Q: Which surface of the target, an archaeal KH domain-containing protein, does this nanobody cover? Here are the sequences.

Target: MKAPICNVCLKSDVLCSKCEEKLENGEISELEIEVSRTLKDLSSEYGSLRDSEILHVYDTENVVIIVTAEGDGAKVVGRSGEIVKKVAEEIDKSIRVVERSKDDRDVIKGLLSPAEVQSINTVFSPEGEYKKVVVSDEYEGKINLSEDEFEEIIEEITGTKYELSFE

Starting nanobody: QVQLVESGGGLVQPGGSLRLSCAASGFDLGFYVDNWVRQPPGKGLEWVSGIYSVGGFTTYADSVEGRFTIIRDNDKKMVYLQMTSLKTEDTAVYYCARYDLFNPSGGKYHEGQGTQVTVSS

Predicted complex (target, then binder):
Amino acid sequence: MKAPICNVCLKSDVLCSKCEEKLENGEISELEIEVSRTLKDLSSEYGSLRDSEILHVYDTENVVIIVTAEGDGAKVVGRSGEIVKKVAEEIDKSIRVVERSKDDRDVIKGLLSPAEVQSINTVFSPEGEYKKVVVSDEYEGKINLSEDEFEEIIEEITGTKYELSFE
Amino acid sequence: QVQLVESGGGLVQPGGSLRLSCAASGFDLGFYVDNWVRQPPGKGLEWVSGIYSVGGFTTYADSVEGRFTIIRDNDKKMVYLQMTSLKTEDTAVYYCARYDLFNPSGGKYHEGQGTQVTVSS
Repeated sequence: MKAPICNVCLKSDVLCSKCEEKLENGEISELEIEVSRTLKDLSSEYGSLRDSEILHVYDTENVVIIVTAEGDGAKVVGRSGEIVKKVAEEIDKSIRVVERSKDDRDVIKGLLSPAEVQSINTVFSPEGEYKKVVVSDEYEGKINLSEDEFEEIIEEITGTKYELSFE
Repeated sequence: QVQLVESGGGLVQPGGSLRLSCAASGFDLGFYVDNWVRQPPGKGLEWVSGIYSVGGFTTYADSVEGRFTIIRDNDKKMVYLQMTSLKTEDTAVYYCARYDLFNPSGGKYHEGQGTQVTVSS
């Protein structure tokens, strides 16, 4: 299993100097460490976790988002959702698993699920260009991720600026 | 609030195909894992397949992998189990079940009433 903290730190209750520096700098969070260690402990029981890669864990107001490498989402969810269920019970928070696909549209759909993405439009302005993600206004207030949280997380994952719009 | 209703069961010959449907009612745009489980005659529940509401990640029991496909249609609020190459050992009552991940205190589990599949030579 690969995670945002090193293998030594995954197996122990202390951080090495590198991982401790990442925590102090805000590159990783306490929750990210906790989730990574929980998944590592579960990997003794669930073999699918042993070859999975955890890229990020985002703590948001309503949900914890685990971002995996492409193809690793099912390995973290487990059969009948049993792995993600155990993680959710341990941290006492709702969990969403999203894969970092090469196609940003897949990542966006994962973050905004179950809302349907109608379009992604490039907007040109004198200040430059950005991409607008259009979702039906029937989903306004029904997505467990705020517009600011979505826009911040998707930019961090993809390196591309997206704005969420309800139409 | 969420109700799950299975349909599409029936009598089929070995080697045949069936498509089971699970309709979700109530307002639910949430995060969950939908599952098919089955109860063969005189046996306990067996997990068959699962699909996560986000990303569509699918999992299968070894006994059905390659023969069964779980499909989710968010627009229709439906989950399907496409069964092919059916065997007499697939005879069971099939249930769809949802594990809801929205609740911060942990998830809730919902089950339908079941649909009978009989594979008879």

A: It covers the target's helices and loops from Gly73 to Ser94, the strand from Ile95 to Glu99, and a patch around Gly110 and Ser113. Numbering is sequential along each chain, without an antibody scheme. Every structure and outcome here is computed, and none is measured.

Q: If we change binder valine 33 to tyrosine, does the nanobody hold on any differently?

A: Yes, it is predicted to lose hold. Val33 rests against the target's Ser80 and Gly81, while the tyrosine variant has no reliably modelled position on the target. The ring may be too large to fit beside that loop. The starting sequence remains the working design.

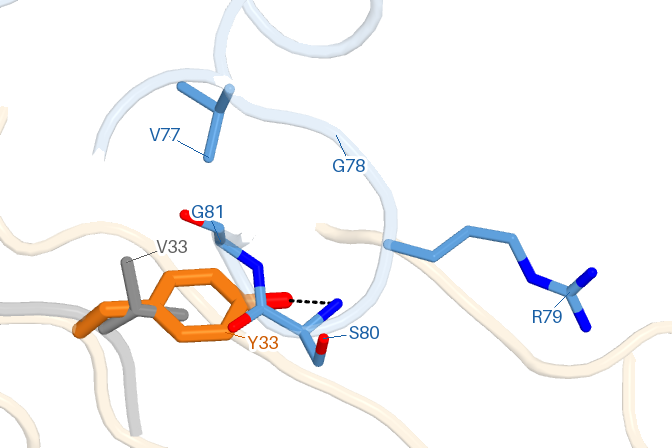
Valine 33 to tyrosine beside target Ser80 and Gly81, with the old side chain gray, the new one orange and target residues blue. These views use one predicted model apiece and draw its polar contacts as dashes; the text counts only contacts that most of the models share.

Q: Is binding preserved with phenylalanine 31 to leucine and tyrosine 52 to isoleucine?

A: No, predicted binding is greatly reduced, so both are dropped. Phe31 lies against target Val63, Arg96 and Asn144. Tyr52 touches target Val77 and Val97 and hydrogen-bonds to the backbone of Ile95 and Val97, which an isoleucine side chain cannot do. The variant's placement is uncertain, and either replacement could be responsible.

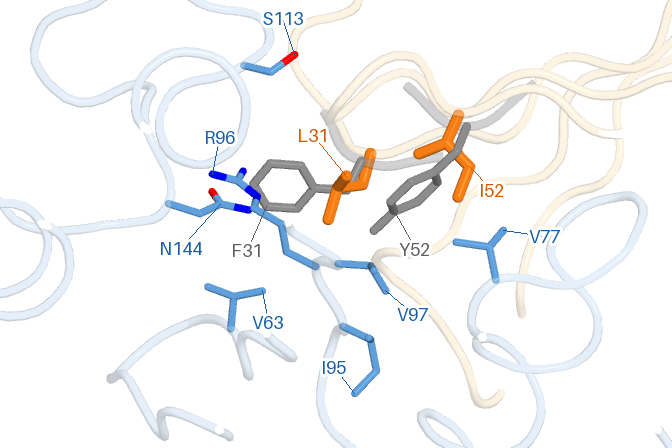
Tyrosine 52 to isoleucine and phenylalanine 31 to leucine, near target Val77, Arg96 and Val97.

Q: Glycine 50 to tryptophan with phenylalanine 102 to asparagine: gain, loss, or wash?

A: A predicted gain, and both enter the working design. Gly50 has no consistent contact, whereas Trp50 spreads over target Ala74, Val77, Gly78, Arg79 and Ser80. Phe102 makes a backbone hydrogen bond to target Ser94, which Asn102 only grazes in this model. The broad indole ring plausibly fills unused space, though this step does not isolate it.

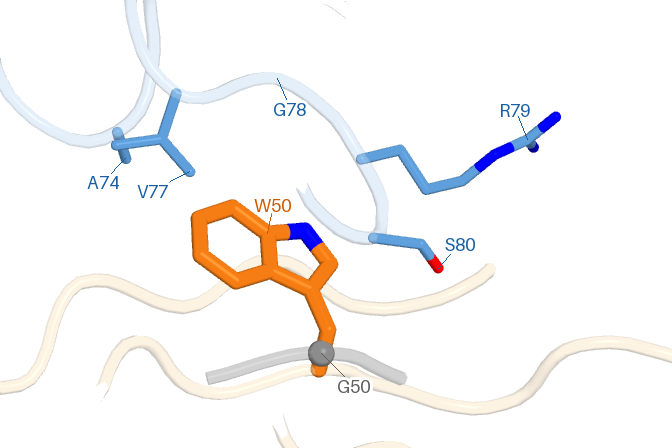
Glycine 50 to tryptophan, with target Ala74 and Val77 through Ser80.

Q: Would serine 105 to glycine tighten or loosen the grip?

A: Likely neither, by the prediction. Ser105 makes no lasting contact, and Gly105 just brushes target Ala88, Glu89, Asp92 and Lys93. The position seems peripheral, and serine stays.

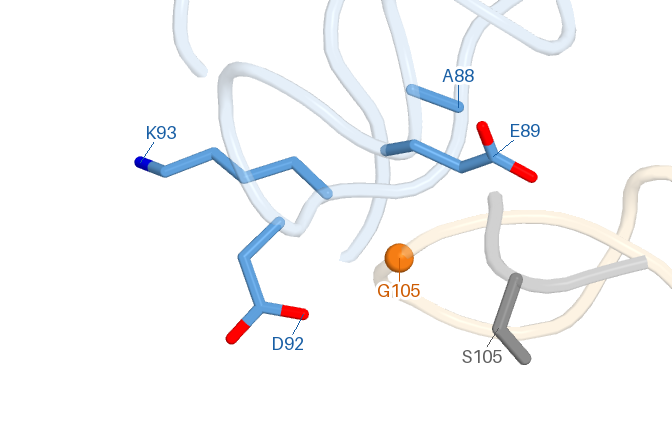
Serine 105 to glycine near target Ala88, Glu89, Asp92 and Lys93, with the old binder overlaid on the new pose.

Q: Does the hold change with valine 54 to leucine and phenylalanine 57 to threonine?

A: Yes, the predicted hold is far weaker, and neither is kept. Leu54 retains valine's contacts with target Arg96 and Ser113 but misses Gly110. Phe57 covers target Gly73, Ala74, Val77, Val97 and Glu99; Thr57 touches Ala74 and hydrogen-bonds to the Gly71 backbone, probably a poor trade for the ring. Binder Asn35 and Trp50 also lose their contacts with target Ser80.

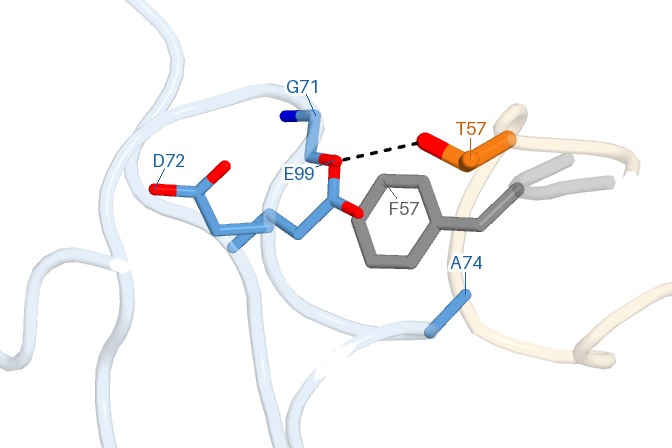
Phenylalanine 57 to threonine near target Gly71, Ala74 and Glu99, with the old binder overlaid on the new pose.

Q: Does binding survive asparagine 35 to phenylalanine and tyrosine 99 to lysine?

A: It is predicted to weaken, so the working design stands. Asn35's hydrogen bond to target Ser80 becomes simple packing with Phe35. Binder Tyr99 lies along target Lys85, whereas Lys99 bonds to the Ser80 backbone instead. That new bond apparently fails to cover the losses.

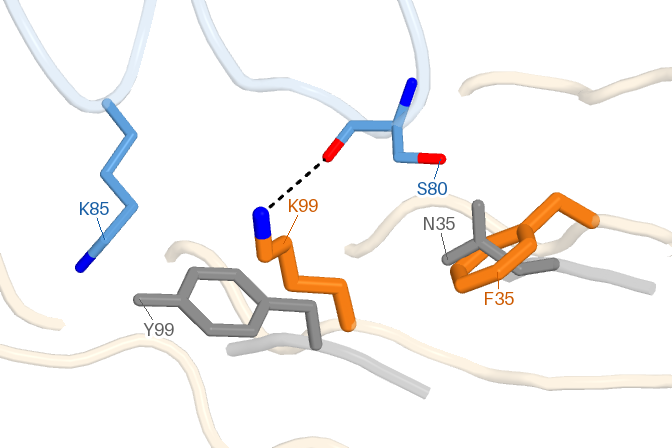
Tyrosine 99 to lysine and asparagine 35 to phenylalanine, with target Ser80 and Lys85.

Q: A quick check on glycine 30 to threonine with tyrosine 52 to phenylalanine: gain, loss, or wash?

A: A large predicted loss, with no dependable structure for the complex, and both are discarded. Gly30 only skims target Pro114. Phenylalanine keeps Tyr52's ring but lacks the hydroxyl that presumably bonds to the target's Val97 backbone. That bond may matter, although replacing a flexible glycine could also strain the binder's loop.

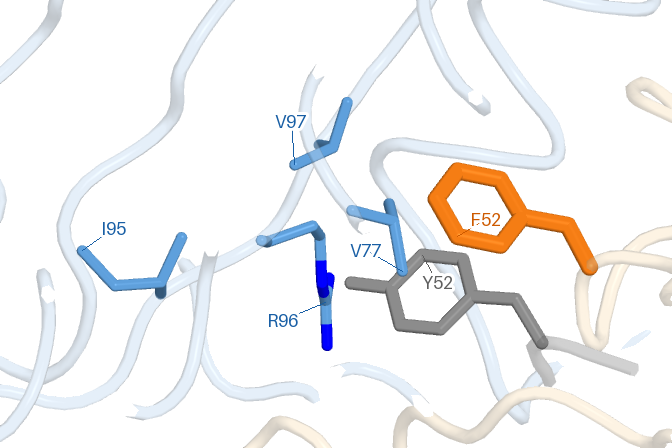
Tyrosine 52 to phenylalanine, with target Val77 and Ile95 through Val97.

Q: Would tryptophan 50 to glycine with valine 54 to phenylalanine tighten or loosen the grip?

A: Loosen it greatly, the prediction says, so neither carries forward. Gly50 gives up all the tryptophan's packing, and binder Asn35 loses its bond to target Ser80. Phe54, like leucine, reaches target Arg96 and Ser113 without Gly110. This fits an important role for Trp50, but position 54 may share the blame.

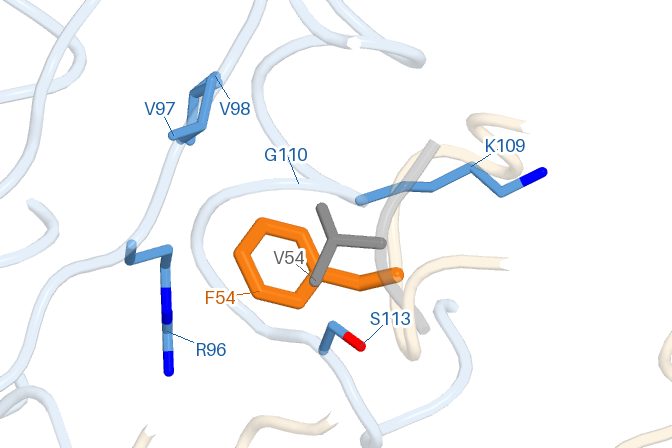
Valine 54 to phenylalanine, near target Arg96, Gly110 and Ser113.

Q: With leucine 101 to threonine and proline 104 to tryptophan, does the binder hold on differently?

A: Yes, it is expected to hold less well, and the pair is set aside. Thr101 still touches target Val84. Trp104 settles on target Lys93 and Ser94, where proline merely brushes Ala88 and Glu89. Elsewhere, binder Phe31 and Ser53 gain contacts, but Leu29 leaves target Pro114 and Trp50 leaves target Ser80. These mixed changes offer no clear explanation.

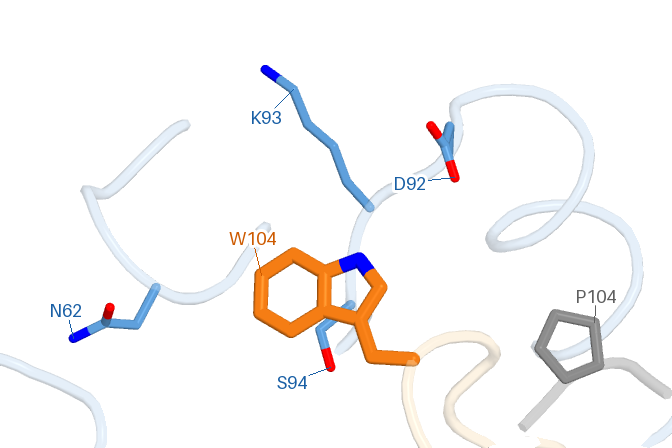
Proline 104 to tryptophan near target Lys93 and Ser94, with the old binder overlaid on the new pose.

Q: Is binding preserved with asparagine 103 to proline?

A: Preserved and improved in the prediction, so Pro103 joins the working design. Asn103 has no stable partner, while proline nestles against target Ala88, Asp92 and Lys93. Binder Phe31 also picks up target Val63, Ser94 and Ile95. Because proline restricts the backbone, it may steady the loop in a shape that suits this surface.

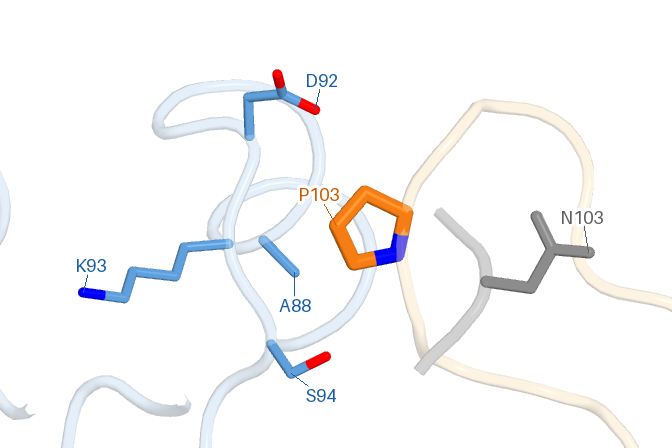
Asparagine 103 to proline, with target Ala88 and Asp92 through Ser94.

Q: Asparagine 102 to phenylalanine with proline 103 to leucine: gain, loss, or wash?

A: A large computed loss, and neither stays. In the working design Asn102 hydrogen-bonds to target Ser94; Phe102 does so through its backbone. Leu103 forfeits proline's packing and hardly reaches Ser94. Binder Phe31 and Tyr52 lose target Ile95, and Leu101 loses target Gly81, suggesting a disturbance that spreads beyond the replaced residues.

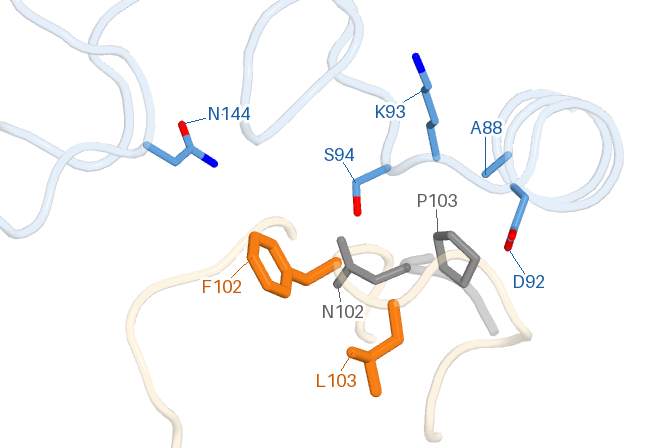
Proline 103 to leucine and asparagine 102 to phenylalanine, near target Ala88 and Asp92 through Ser94.

Q: Would leucine 101 to asparagine and proline 103 to methionine tighten or loosen things?

A: They loosen the modelled grip and are dropped. Asn101 trades leucine's packing against target Gly81 and Val84 for hydrogen bonds with Ser94 and Ile95. Met103 only grazes target Ser94, and binder Asn102 loses its bond there. New contacts with target Ser80 seem not to compensate, and a flexible side chain again fails to reproduce proline's fit.

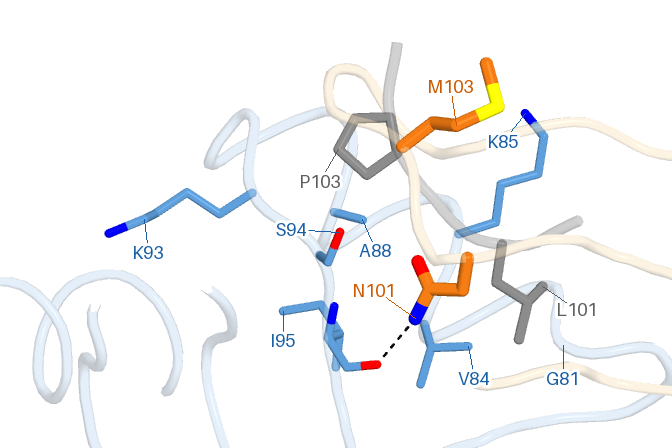
Leucine 101 to asparagine and proline 103 to methionine, near target Val84, Ala88, Ser94 and Ile95.

Q: If we swap in phenylalanine 31 to aspartate and valine 54 to isoleucine, does the hold change?

A: Yes, it is predicted to hold on better, and both are adopted. Asp31 exchanges broad aromatic packing for a salt bridge with the target's positively charged Arg96. Ile54, branched near the backbone like valine, keeps target Arg96, Gly110 and Ser113. Binder Pro104 now meets target Ala88, Asp92 and Lys93, while binder Tyr52, Leu101 and Pro103 shed some contact. The charge pairing is a plausible cause, but isoleucine may contribute.

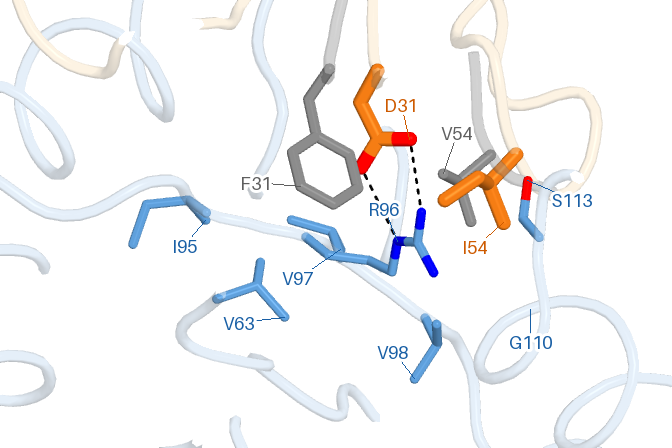
Valine 54 to isoleucine and phenylalanine 31 to aspartate, near target Arg96, Gly110 and Ser113.

Q: Is binding preserved with aspartate 31 to asparagine and isoleucine 54 to tyrosine?

A: No, computed binding falls sharply, leaving the working design unchanged. Neutral Asn31 bonds to the target's Ile95 backbone in place of the salt bridge. Tyr54 loses target Gly110, and binder Pro104 loses its packing. Both the missing charge and the extra bulk could matter.

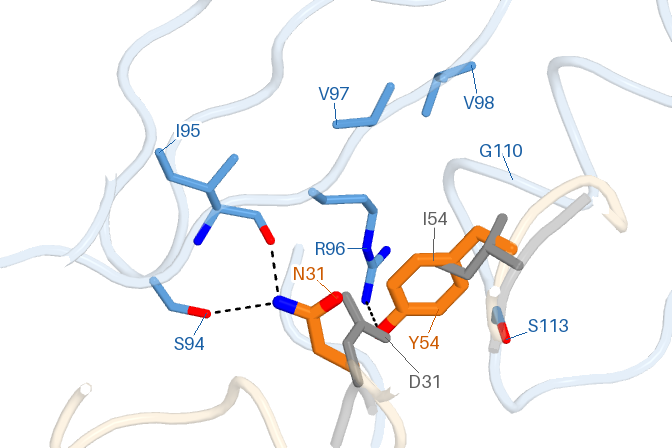
Isoleucine 54 to tyrosine and aspartate 31 to asparagine, near target Ile95, Arg96 and Gly110.

Q: Aspartate 31 to glutamate with valine 33 to arginine: gain, loss, or wash?

A: A large predicted loss, so neither is taken up. Asp31 pairs with target Arg96 and Val33 sits against target Ser80, but the variant cannot be placed with confidence. Glutamate keeps the charge with a longer reach. Arginine may crowd the target loop, as suspected for tyrosine, though the effects cannot be separated.

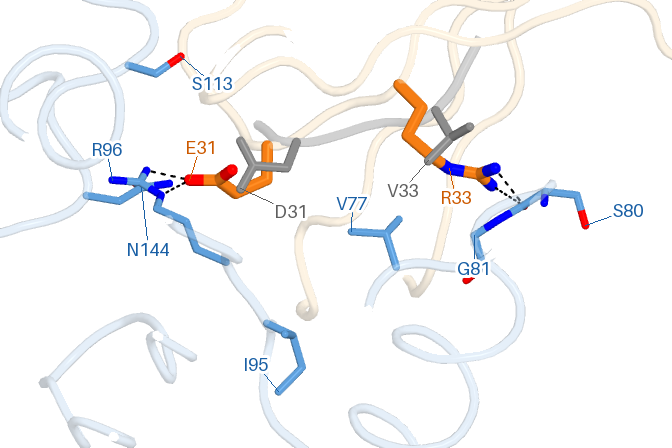
Valine 33 to arginine and aspartate 31 to glutamate, near target Ser80 and Arg96.

Q: Which design comes out best overall?

A: The one carrying Asp31, Trp50, Ile54, Asn102 and Pro103. Its predicted binding is far better than the starting nanobody's, and its interface is modelled with confidence.

Final nanobody: QVQLVESGGGLVQPGGSLRLSCAASGFDLGDYVDNWVRQPPGKGLEWVSWIYSIGGFTTYADSVEGRFTIIRDNDKKMVYLQMTSLKTEDTAVYYCARYDLNPPSGGKYHEGQGTQVTVSS

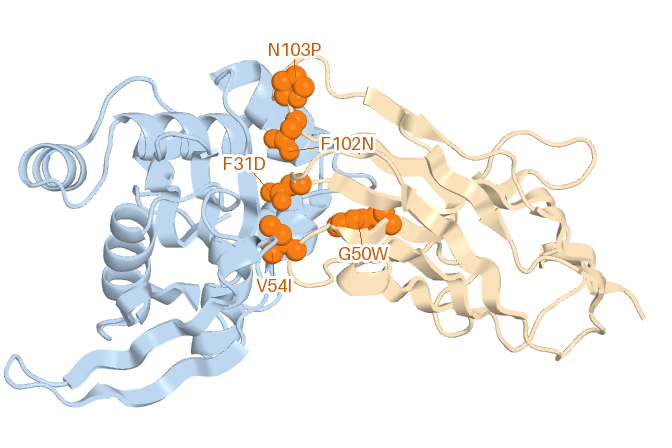
The whole final complex, with the target pale blue, the binder pale orange and side chains that differ from the start as orange spheres.

Q: What does this target want from a binder?

A: The predictions favor aromatic rings around target Val77: binder Trp50, Phe57 and Tyr52, the last also bonding to the target's Val97 backbone. They favor aspartate at binder position 31 facing target Arg96, and isoleucine or valine at 54 reaching target Gly110. Target Ser80 suits the binder's compact Val33 and polar Asn35. In the binder's long loop, Tyr99 meets target Lys85, Leu101 covers target Val84, Asn102 bonds to target Ser94, and prolines at 103 and 104 probably set the shape.

The predictions argue against bulky residues at 33, leucine or aromatics at 54, removing Tyr52's hydroxyl, and replacing Pro103. Trading packing for hydrogen bonds at 57, 99 or 101 also fares poorly. Most of these preferences are inferred from paired replacements; the most direct predicted lessons are to use proline at 103 and avoid tyrosine at 33.